The surface this nanobody covers on its target, large ribosomal subunit protein bL21 from Neorickettsia, is made mostly of beta strands, with a few loop residues alongside. Hydrophobic side chains lie there among polar and charged ones. All structures and changes in binding here come from computation, and no measurement has confirmed them.

Target: MLAVVEQGSKQYLVRKGQVISVEKISAEPGKEVEISCVKCVLDEEARPHFGVGTVKAKVLAQERGEKLVIFKKRRRKNSRRRNGHRQYVTILRVTDVTL

Starting nanobody: QVQLQESGGGLVQAGGSLRLSCAASGTIDSFTLMGWYRQAPGKEREFVATIIGPEFTGYADSVKGRFTISRDNAKNTVYLQMNSLKPEDTAVYYCAVYDLDYKSPSDAYAYWGQGTQVTVSS

This is the structural model for those sequences.
């Protein structure tokens, strides 16, 4: 059984046991989450079922993406602002795909 | 909007082969769900085959082992290779593309082609 899920601005094609890296989900490693946006589930005969089904995944890790450091200069002498952008990604293992 | 153009239909003798193509206008990514359906006169449209991604395919029992669905993402095209054709395969074949970029499940939408006639003579 296969599902198309959306997390953040990306879609993922997933099945039970698959590991994916998605835009941050607020959950601690070890917790199971239900992926809220399930676009489609393909049943055992590959027939599509839209807007239905459940995908559960276990949070394996919260990882830090690459930092993008943007140097900003302010008018005051001692004020430098480093615009560090840290993208967190959540590593999930899909534990269940059901209709 | 997506527009679909089926081609490759025609008349073929039983046991023969045909390859249907469905070219899509617009951008179709690797998560686009595509499929083939068919409708014989006086019958309801029935599922034939589906494809999503490079490897996931599914088939109706009546065509398993005879038909193969494939896609070429660079050409925005899905194919249906039909082998060992039988008179029972005679139908108008429709390509479908499902739009998974919707906000609500009630807004799910499929785009359909105009169909291509396949006629299998005995």

Numbering runs sequentially along each chain, without an antibody scheme. Substitutions are always in the binder, and each mutant is compared with the parent, the best design so far. At the start, the binder's F31 in CDR1 lies against the target's Q11 and Y12, CDR2 covers the target's L2, L13, L42 and A46, and CDR3 gathers around the target's K39 and F50.

Problem: We change G to R at position 58 and Y to F at position 59, in CDR2. G58 grazes the target's A46, and Y59 has no steady contact. Is binding likely to strengthen, weaken or hold?

Solution: It weakens, by this estimate, and the model finds no reliable pose. Arginine may be too bulky for the glycine's place, but the two substitutions cannot be separated.

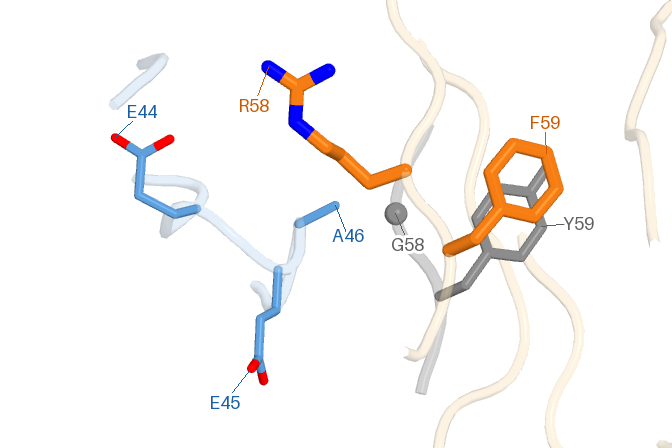
G to R at position 58 and Y to F at position 59 near the target's E44, E45 and A46, with old side chains gray, new ones orange and target residues blue. Dashes in these pictures mark polar contacts in a single prediction; the discussion ignores those that don't recur across predictions.

Problem: We change F to Y at position 56 in CDR2 and A to D at position 108 in CDR3. F56 rests against the target's L2, L42 and A46, and A108 against its F50. Assess whether this damages binding.

Solution: It doesn't; predicted binding improves, and this mutant becomes the parent. Y56 keeps the same partners, D108 only brushes F50, and the binder's Y109 gains the target's P48 and F50, though some other contacts go. Tyrosine preserves the aromatic ring, but neither substitution can claim the gain alone.

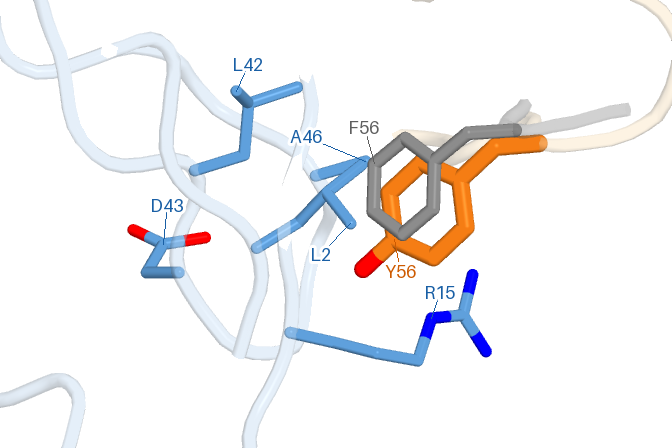
F to Y at position 56, with the target's L2, R15, L42, D43 and A46.

Problem: We change D to E at position 107 in CDR3, where D107 leans on the target's F50. True or false: the mutant binds less well than the parent.

Solution: False; it is predicted to bind about as well, so the parent stays. E107 loses steady contact, suggesting that this touch on F50 is worth little.

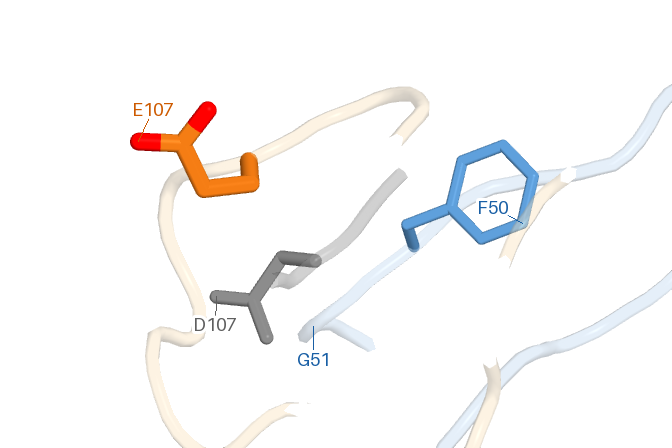
D to E at position 107, with the target's F50 and G51.

Problem: We change M to V at position 34 in CDR1, Y to L at position 98 in CDR3, and D to E at position 107. M34 has no steady contact, while Y98 and D107 meet the target's F50. Would this mutant bind less well?

Solution: No, about as well in the prediction, and we keep the parent. V34 makes no steady contact, E107 skims F50, and L98 still lies against it. Apparently an aliphatic side chain can serve at 98.

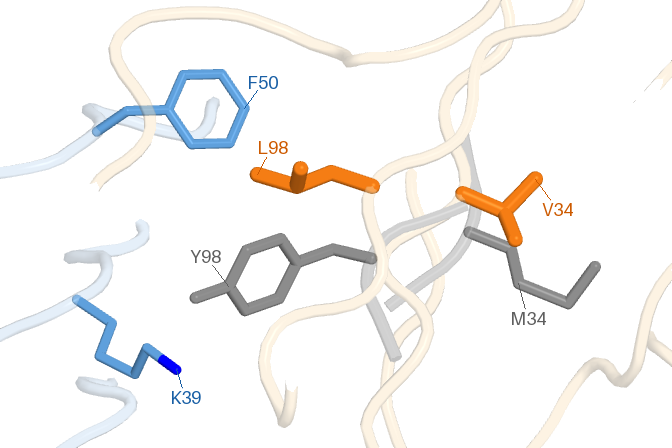
Y to L at position 98 and M to V at position 34, with the target's K39 and F50.

Problem: We change L to M at position 33 in CDR1 and Y to E at position 98. L33 touches the target's P48 and F50, and Y98 shares F50. What's the binding verdict?

Solution: Unfavorable: weaker predicted binding, with no dependable pose. A carboxylate against a phenyl ring is a plausible cause, though methionine may contribute.

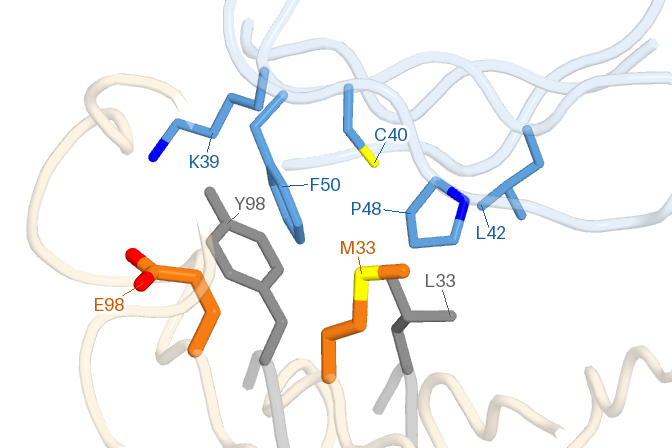
L to M at position 33 and Y to E at position 98, with the target's L42, P48 and F50.

Problem: We change Y to Q at position 109 in CDR3, where the ring covers the target's P48 and F50. Does binding strengthen, weaken or hold?

Solution: It weakens, by this estimate, and the binder's placement becomes uncertain. Glutamine probably cannot replace a broad aromatic face against proline and phenylalanine.

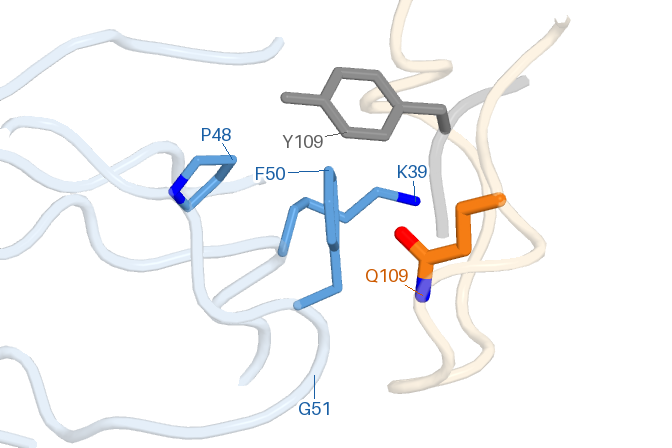
Y to Q at position 109, with the target's P48 and F50.

Problem: We change L to Y at position 33, beside the target's P48 and F50. Assess whether this damages binding.

Solution: It does; predicted binding suffers badly, and no trustworthy pose emerges. The space that holds leucine may be too tight for a rigid, hydroxyl-tipped ring.

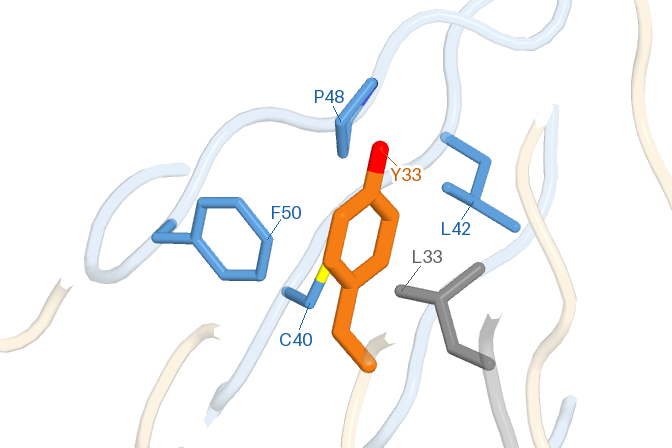
L to Y at position 33, with the target's C40, L42, P48 and F50.

Problem: We change D to L at position 101 in CDR3, where D101 just reaches the target's Q11. True or false: the mutant binds less well than the parent.

Solution: False; it is predicted to bind better and becomes the parent. The pose shifts and L101 settles against Q11. The binder's F31 gains the target's V4 and Q11, and its T50 forms a hydrogen bond to the backbone of the target's E45. Leucine probably lets this edge close up without the cost of burying a charge.

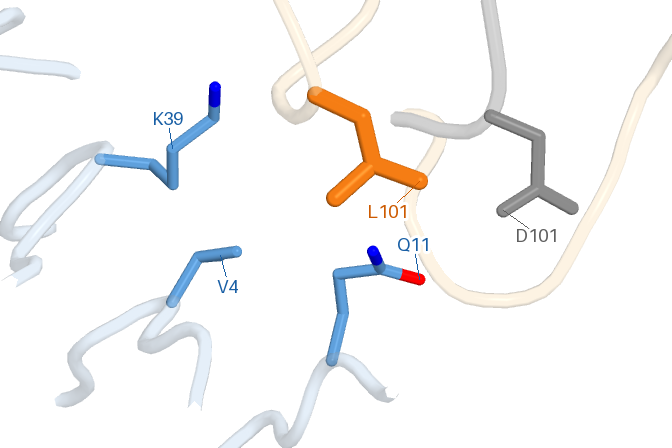
D to L at position 101, with the target's V4, Q11 and K39.

Problem: We change T to A at position 57 in CDR2 and D to E at position 107. T57 grazes the target's E44 and A46, while D107 now has no steady contact. Would this mutant bind less well?

Solution: Yes, less well in the prediction. Neither new residue holds a contact, and the binder's T50, Y56 and L100 lose their links to the target's E45, M1 and L42, respectively. The harm seems indirect.

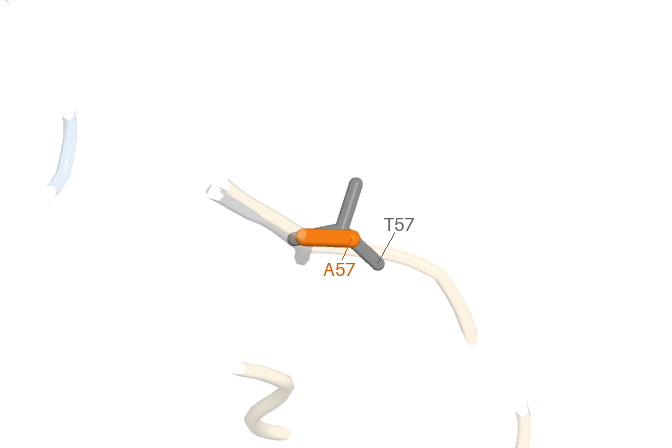
T to A at position 57, with no target residue near enough to draw.

Problem: We change F to V at position 31, I to G at position 52 in CDR2, and L to F at position 101. On the target, F31 spans V4, Q11, Y12 and L13, I52 meets L13 and L42, and L101 meets Q11. What's the verdict?

Solution: Very unfavorable: much weaker predicted binding, without a credible pose. Shrinking two hydrophobic side chains likely leaves gaps, although F101 could also be at fault.

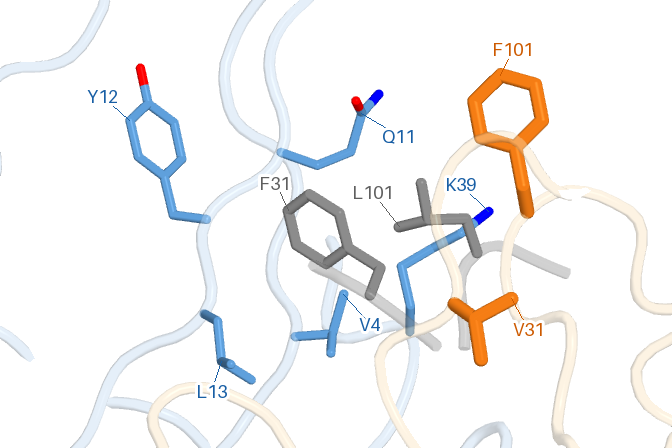
L to F at position 101 and F to V at position 31, with the target's V4, Q11, Y12 and L13.

Problem: We change E to D at position 55 in CDR2 and A to Y at position 110 in CDR3. Neither old residue touches the target steadily. Does binding strengthen, weaken or hold?

Solution: It holds, by this estimate, and the parent stays. D55 brushes the target's R15 and Y110 finds no steady partner, so both seem peripheral here.

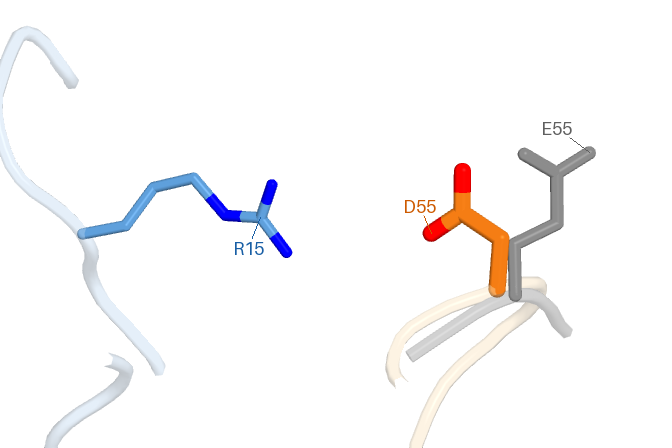
E to D at position 55, with the target's R15.

Problem: We change T to A at position 57 alone, where threonine lightly touches the target's E44 and A46. Assess whether this damages binding.

Solution: It does; predicted binding suffers. A57 still grazes A46, but the binder's T50, Y56 and L100 lose the same links as before. In this parent, threonine may help position its neighbors.

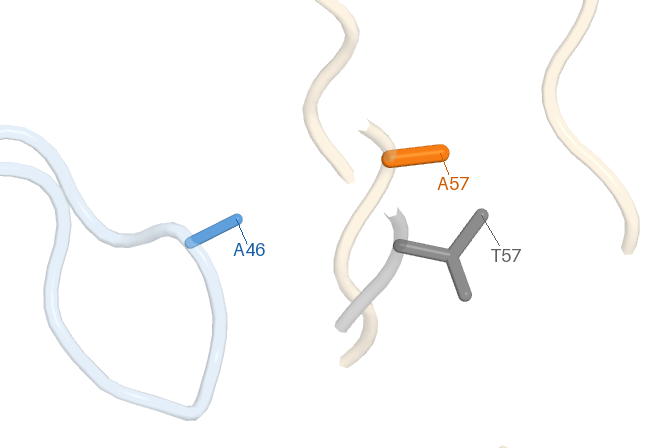
T to A at position 57, with the target's A46.

Problem: We change I to V at position 52 and Y to L at position 102 in CDR3. I52 contacts the target's L13 and L42, and Y102 its F50. True or false: the mutant binds less well than the parent.

Solution: True, according to the prediction. V52 keeps only L13, and L102 merely skims the target's K39. The pose shifts, and the binder's T50 loses its hydrogen bonds to the target's E45 and A46 backbone. Either smaller side chain may loosen the fit.

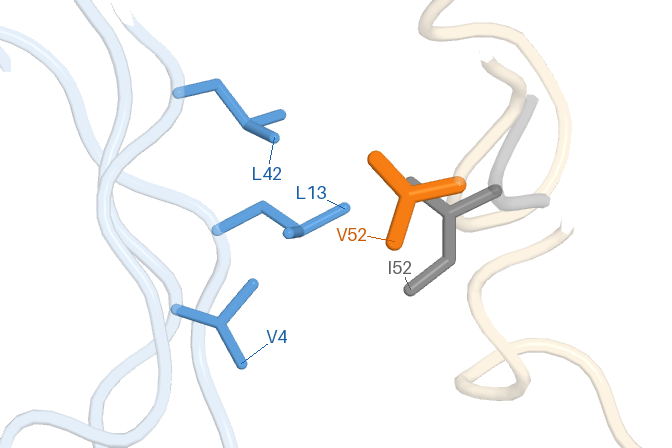
I to V at position 52, with the target's V4, L13 and L42.

Problem: We change D to E at position 107 alone, a site without steady target contact in this parent. Would this mutant bind less well?

Solution: Yes, less well in the model. E107 has no steady partner either, yet the binder's F31 loses the target's V4, and T50 loses its bonds to the target backbone. Local contacts do not explain why a substitution tolerated earlier is costly now.

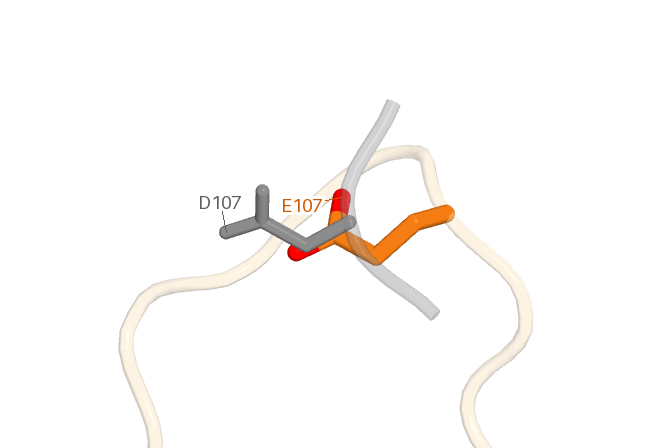
D to E at position 107, with no target residue near enough to draw.

Problem: We change L to I at position 100 in CDR3, where leucine sits against the target's V4, L42 and F50. What's the verdict?

Solution: Unfavorable: weaker predicted binding. I100 trades L42 for the target's C40, and the binder's F47 and T50 lose the target's E45. Branching nearer the backbone probably suits this site less well, despite the equal size.

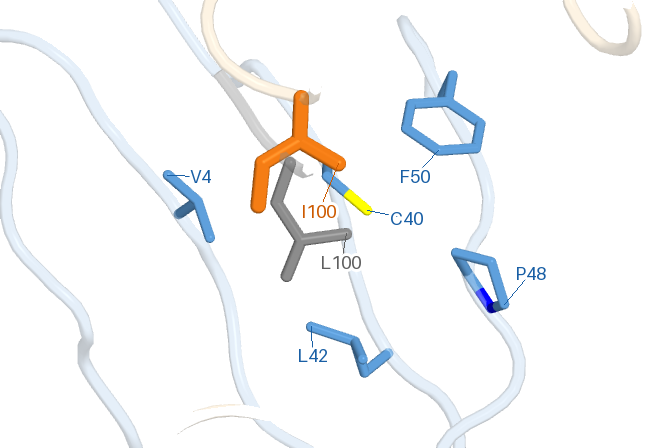
L to I at position 100, with the target's V4, C40, L42 and F50.

Problem: We change S to D at position 30 in CDR1, E to D at position 55, and Y to L at position 98. S30 grazes the target's L13, E55 has no steady contact, and Y98 meets the target's P48 and F50. Does binding strengthen, weaken or hold?

Solution: It strengthens, by this estimate, giving a new parent. D30 still grazes L13, L98 keeps F50, and D55 forms a salt bridge with the target's R15. The charge pair may help, but D55 and L98 each appeared in neutral mutants, so credit belongs to the combination.

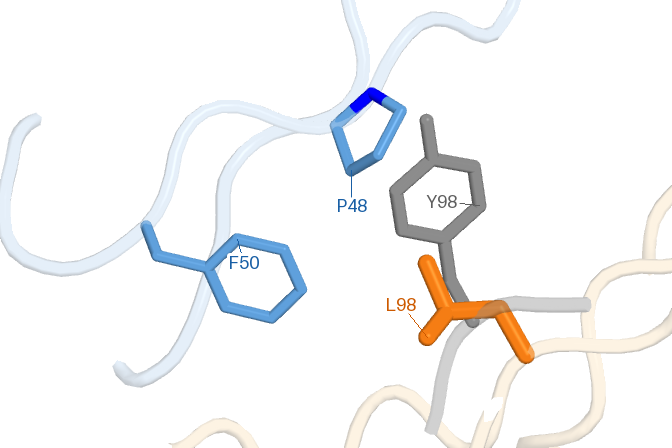
Y to L at position 98, with the target's P48 and F50.

Problem: We change G to S at position 53 in CDR2, T to A at position 57, and A to Y at position 110. G53 and A110 lack steady contacts, and T57 brushes the target's E44 and A46. Assess whether this damages binding.

Solution: It doesn't; predicted binding improves, and this mutant becomes the parent. A57 keeps threonine's light contacts, while S53 and Y110 graze the target's R15 and P48, respectively. The backbone of the binder's Y59 bonds to the target's E45, and the binder's D61 no longer sits near that like charge. These indirect changes may explain the gain. Alanine at 57 was costly earlier, so its effect seems to depend on context.

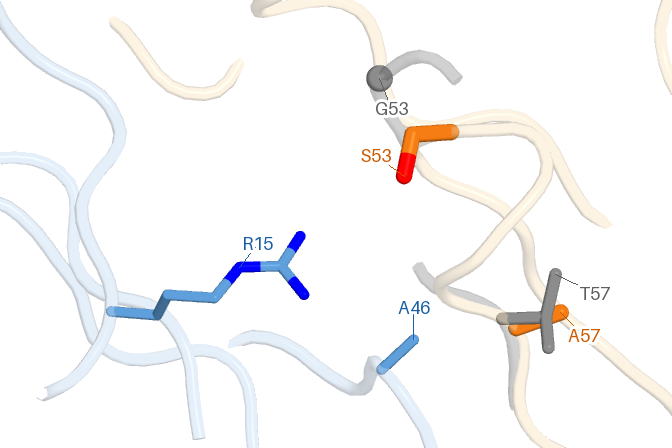
T to A at position 57 and G to S at position 53, with the target's R15 and A46.

Problem: We change T to I at position 50, D to L at position 55, and Y to M at position 56, all in CDR2. T50 bonds to the target backbone at E45 and A46, and D55 pairs with the target's R15. Y56 bonds to that backbone at M1 and D43 and lies against M1, L2 and A46. True or false: the mutant binds less well than the parent.

Solution: True; it is predicted to bind far less well. In a shifted pose, I50 touches A46, M56 touches R15, and L55 has no steady partner. Nonpolar side chains cannot supply the lost hydrogen bonds and salt bridge, which likely matters, though the blame cannot be divided.

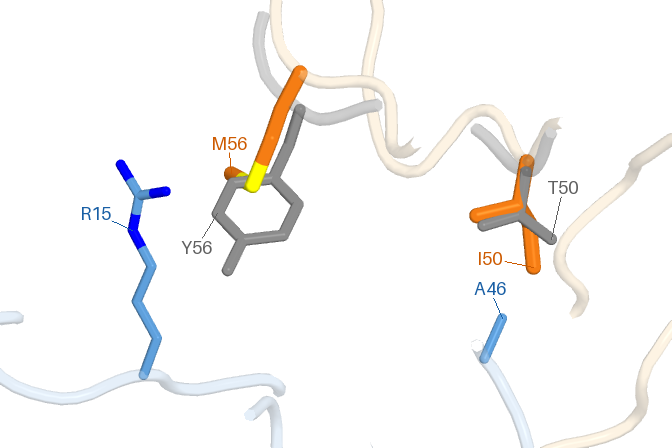
Y to M at position 56 and T to I at position 50, with the target's R15 and A46.

Problem: We change D to Y at position 55 and G to N at position 58. D55 pairs with the target's R15, and G58 skims its E45 and A46. Would this mutant bind less well?

Solution: Yes, far less well in the prediction. The pose shifts, Y55 lies against the target's L13, N58 has no steady contact, and the binder's T50 loses its bond to E45. Losing the salt bridge and crowding the glycine site are both plausible causes.

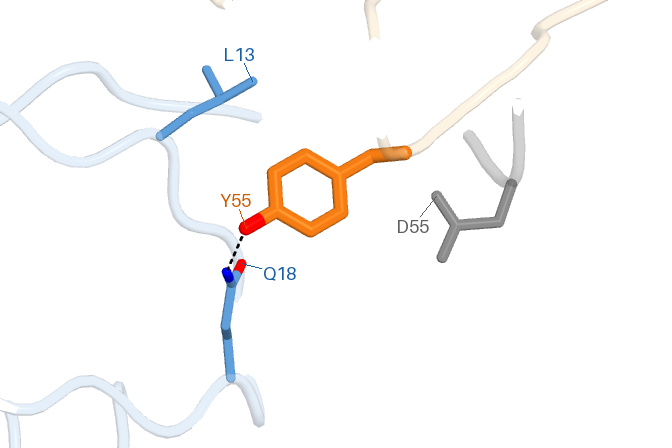
D to Y at position 55, with the target's L13 and Q18.

The best design is thus the parent that acquired S53, A57 and Y110, on top of D30, D55, Y56, L98, L101 and D108. It is predicted to bind far better than the start, and its modelled interface is confident.

Final nanobody: QVQLQESGGGLVQAGGSLRLSCAASGTIDDFTLMGWYRQAPGKEREFVATIISPDYAGYADSVKGRFTISRDNAKNTVYLQMNSLKPEDTAVYYCAVLDLLYKSPSDDYYYWGQGTQVTVSS

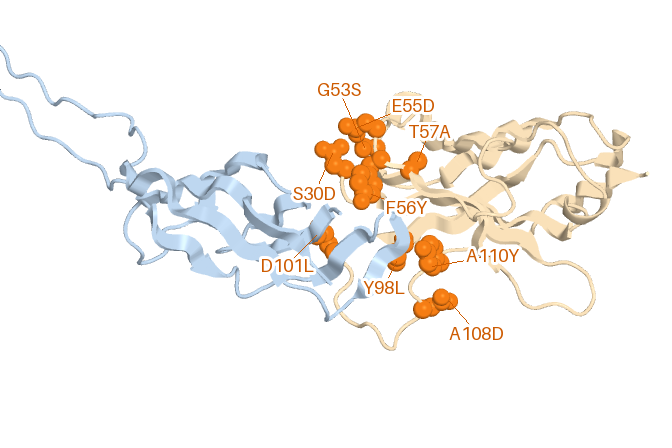
The whole final complex, with the target pale blue, the binder pale orange and side chains that differ from the start as orange spheres.

What does this target want? The predictions favor well-fitted hydrophobic side chains over its strands. The binder's F31 covers the target's V4, Q11, Y12 and L13, and I52 meets its L42. Leucine is preferred to isoleucine at binder position 100, against V4 and L42, and to aspartate at 101, against Q11. The target's P48 and F50 are served by the binder's L33, leucine or tyrosine at 98, and an aromatic ring at 109.

Toward the target's loops, the predictions favor polar partners. The binder's T50 and Y56 bond to the target backbone, D55 pairs with the target's R15, and the framework's K64 pairs with the target's E45, which the framework's F47 also touches.

They disfavor tyrosine at binder position 33 and glutamine at 109. Less certainly, since these came in groups, they disfavor a charge at 98, smaller residues at 31 or 52, replacing G58, and stripping the polar groups from CDR2. Positions 57 and 107 hardly touch the target, yet substitutions there fare differently from one parent to another and need judging afresh each time.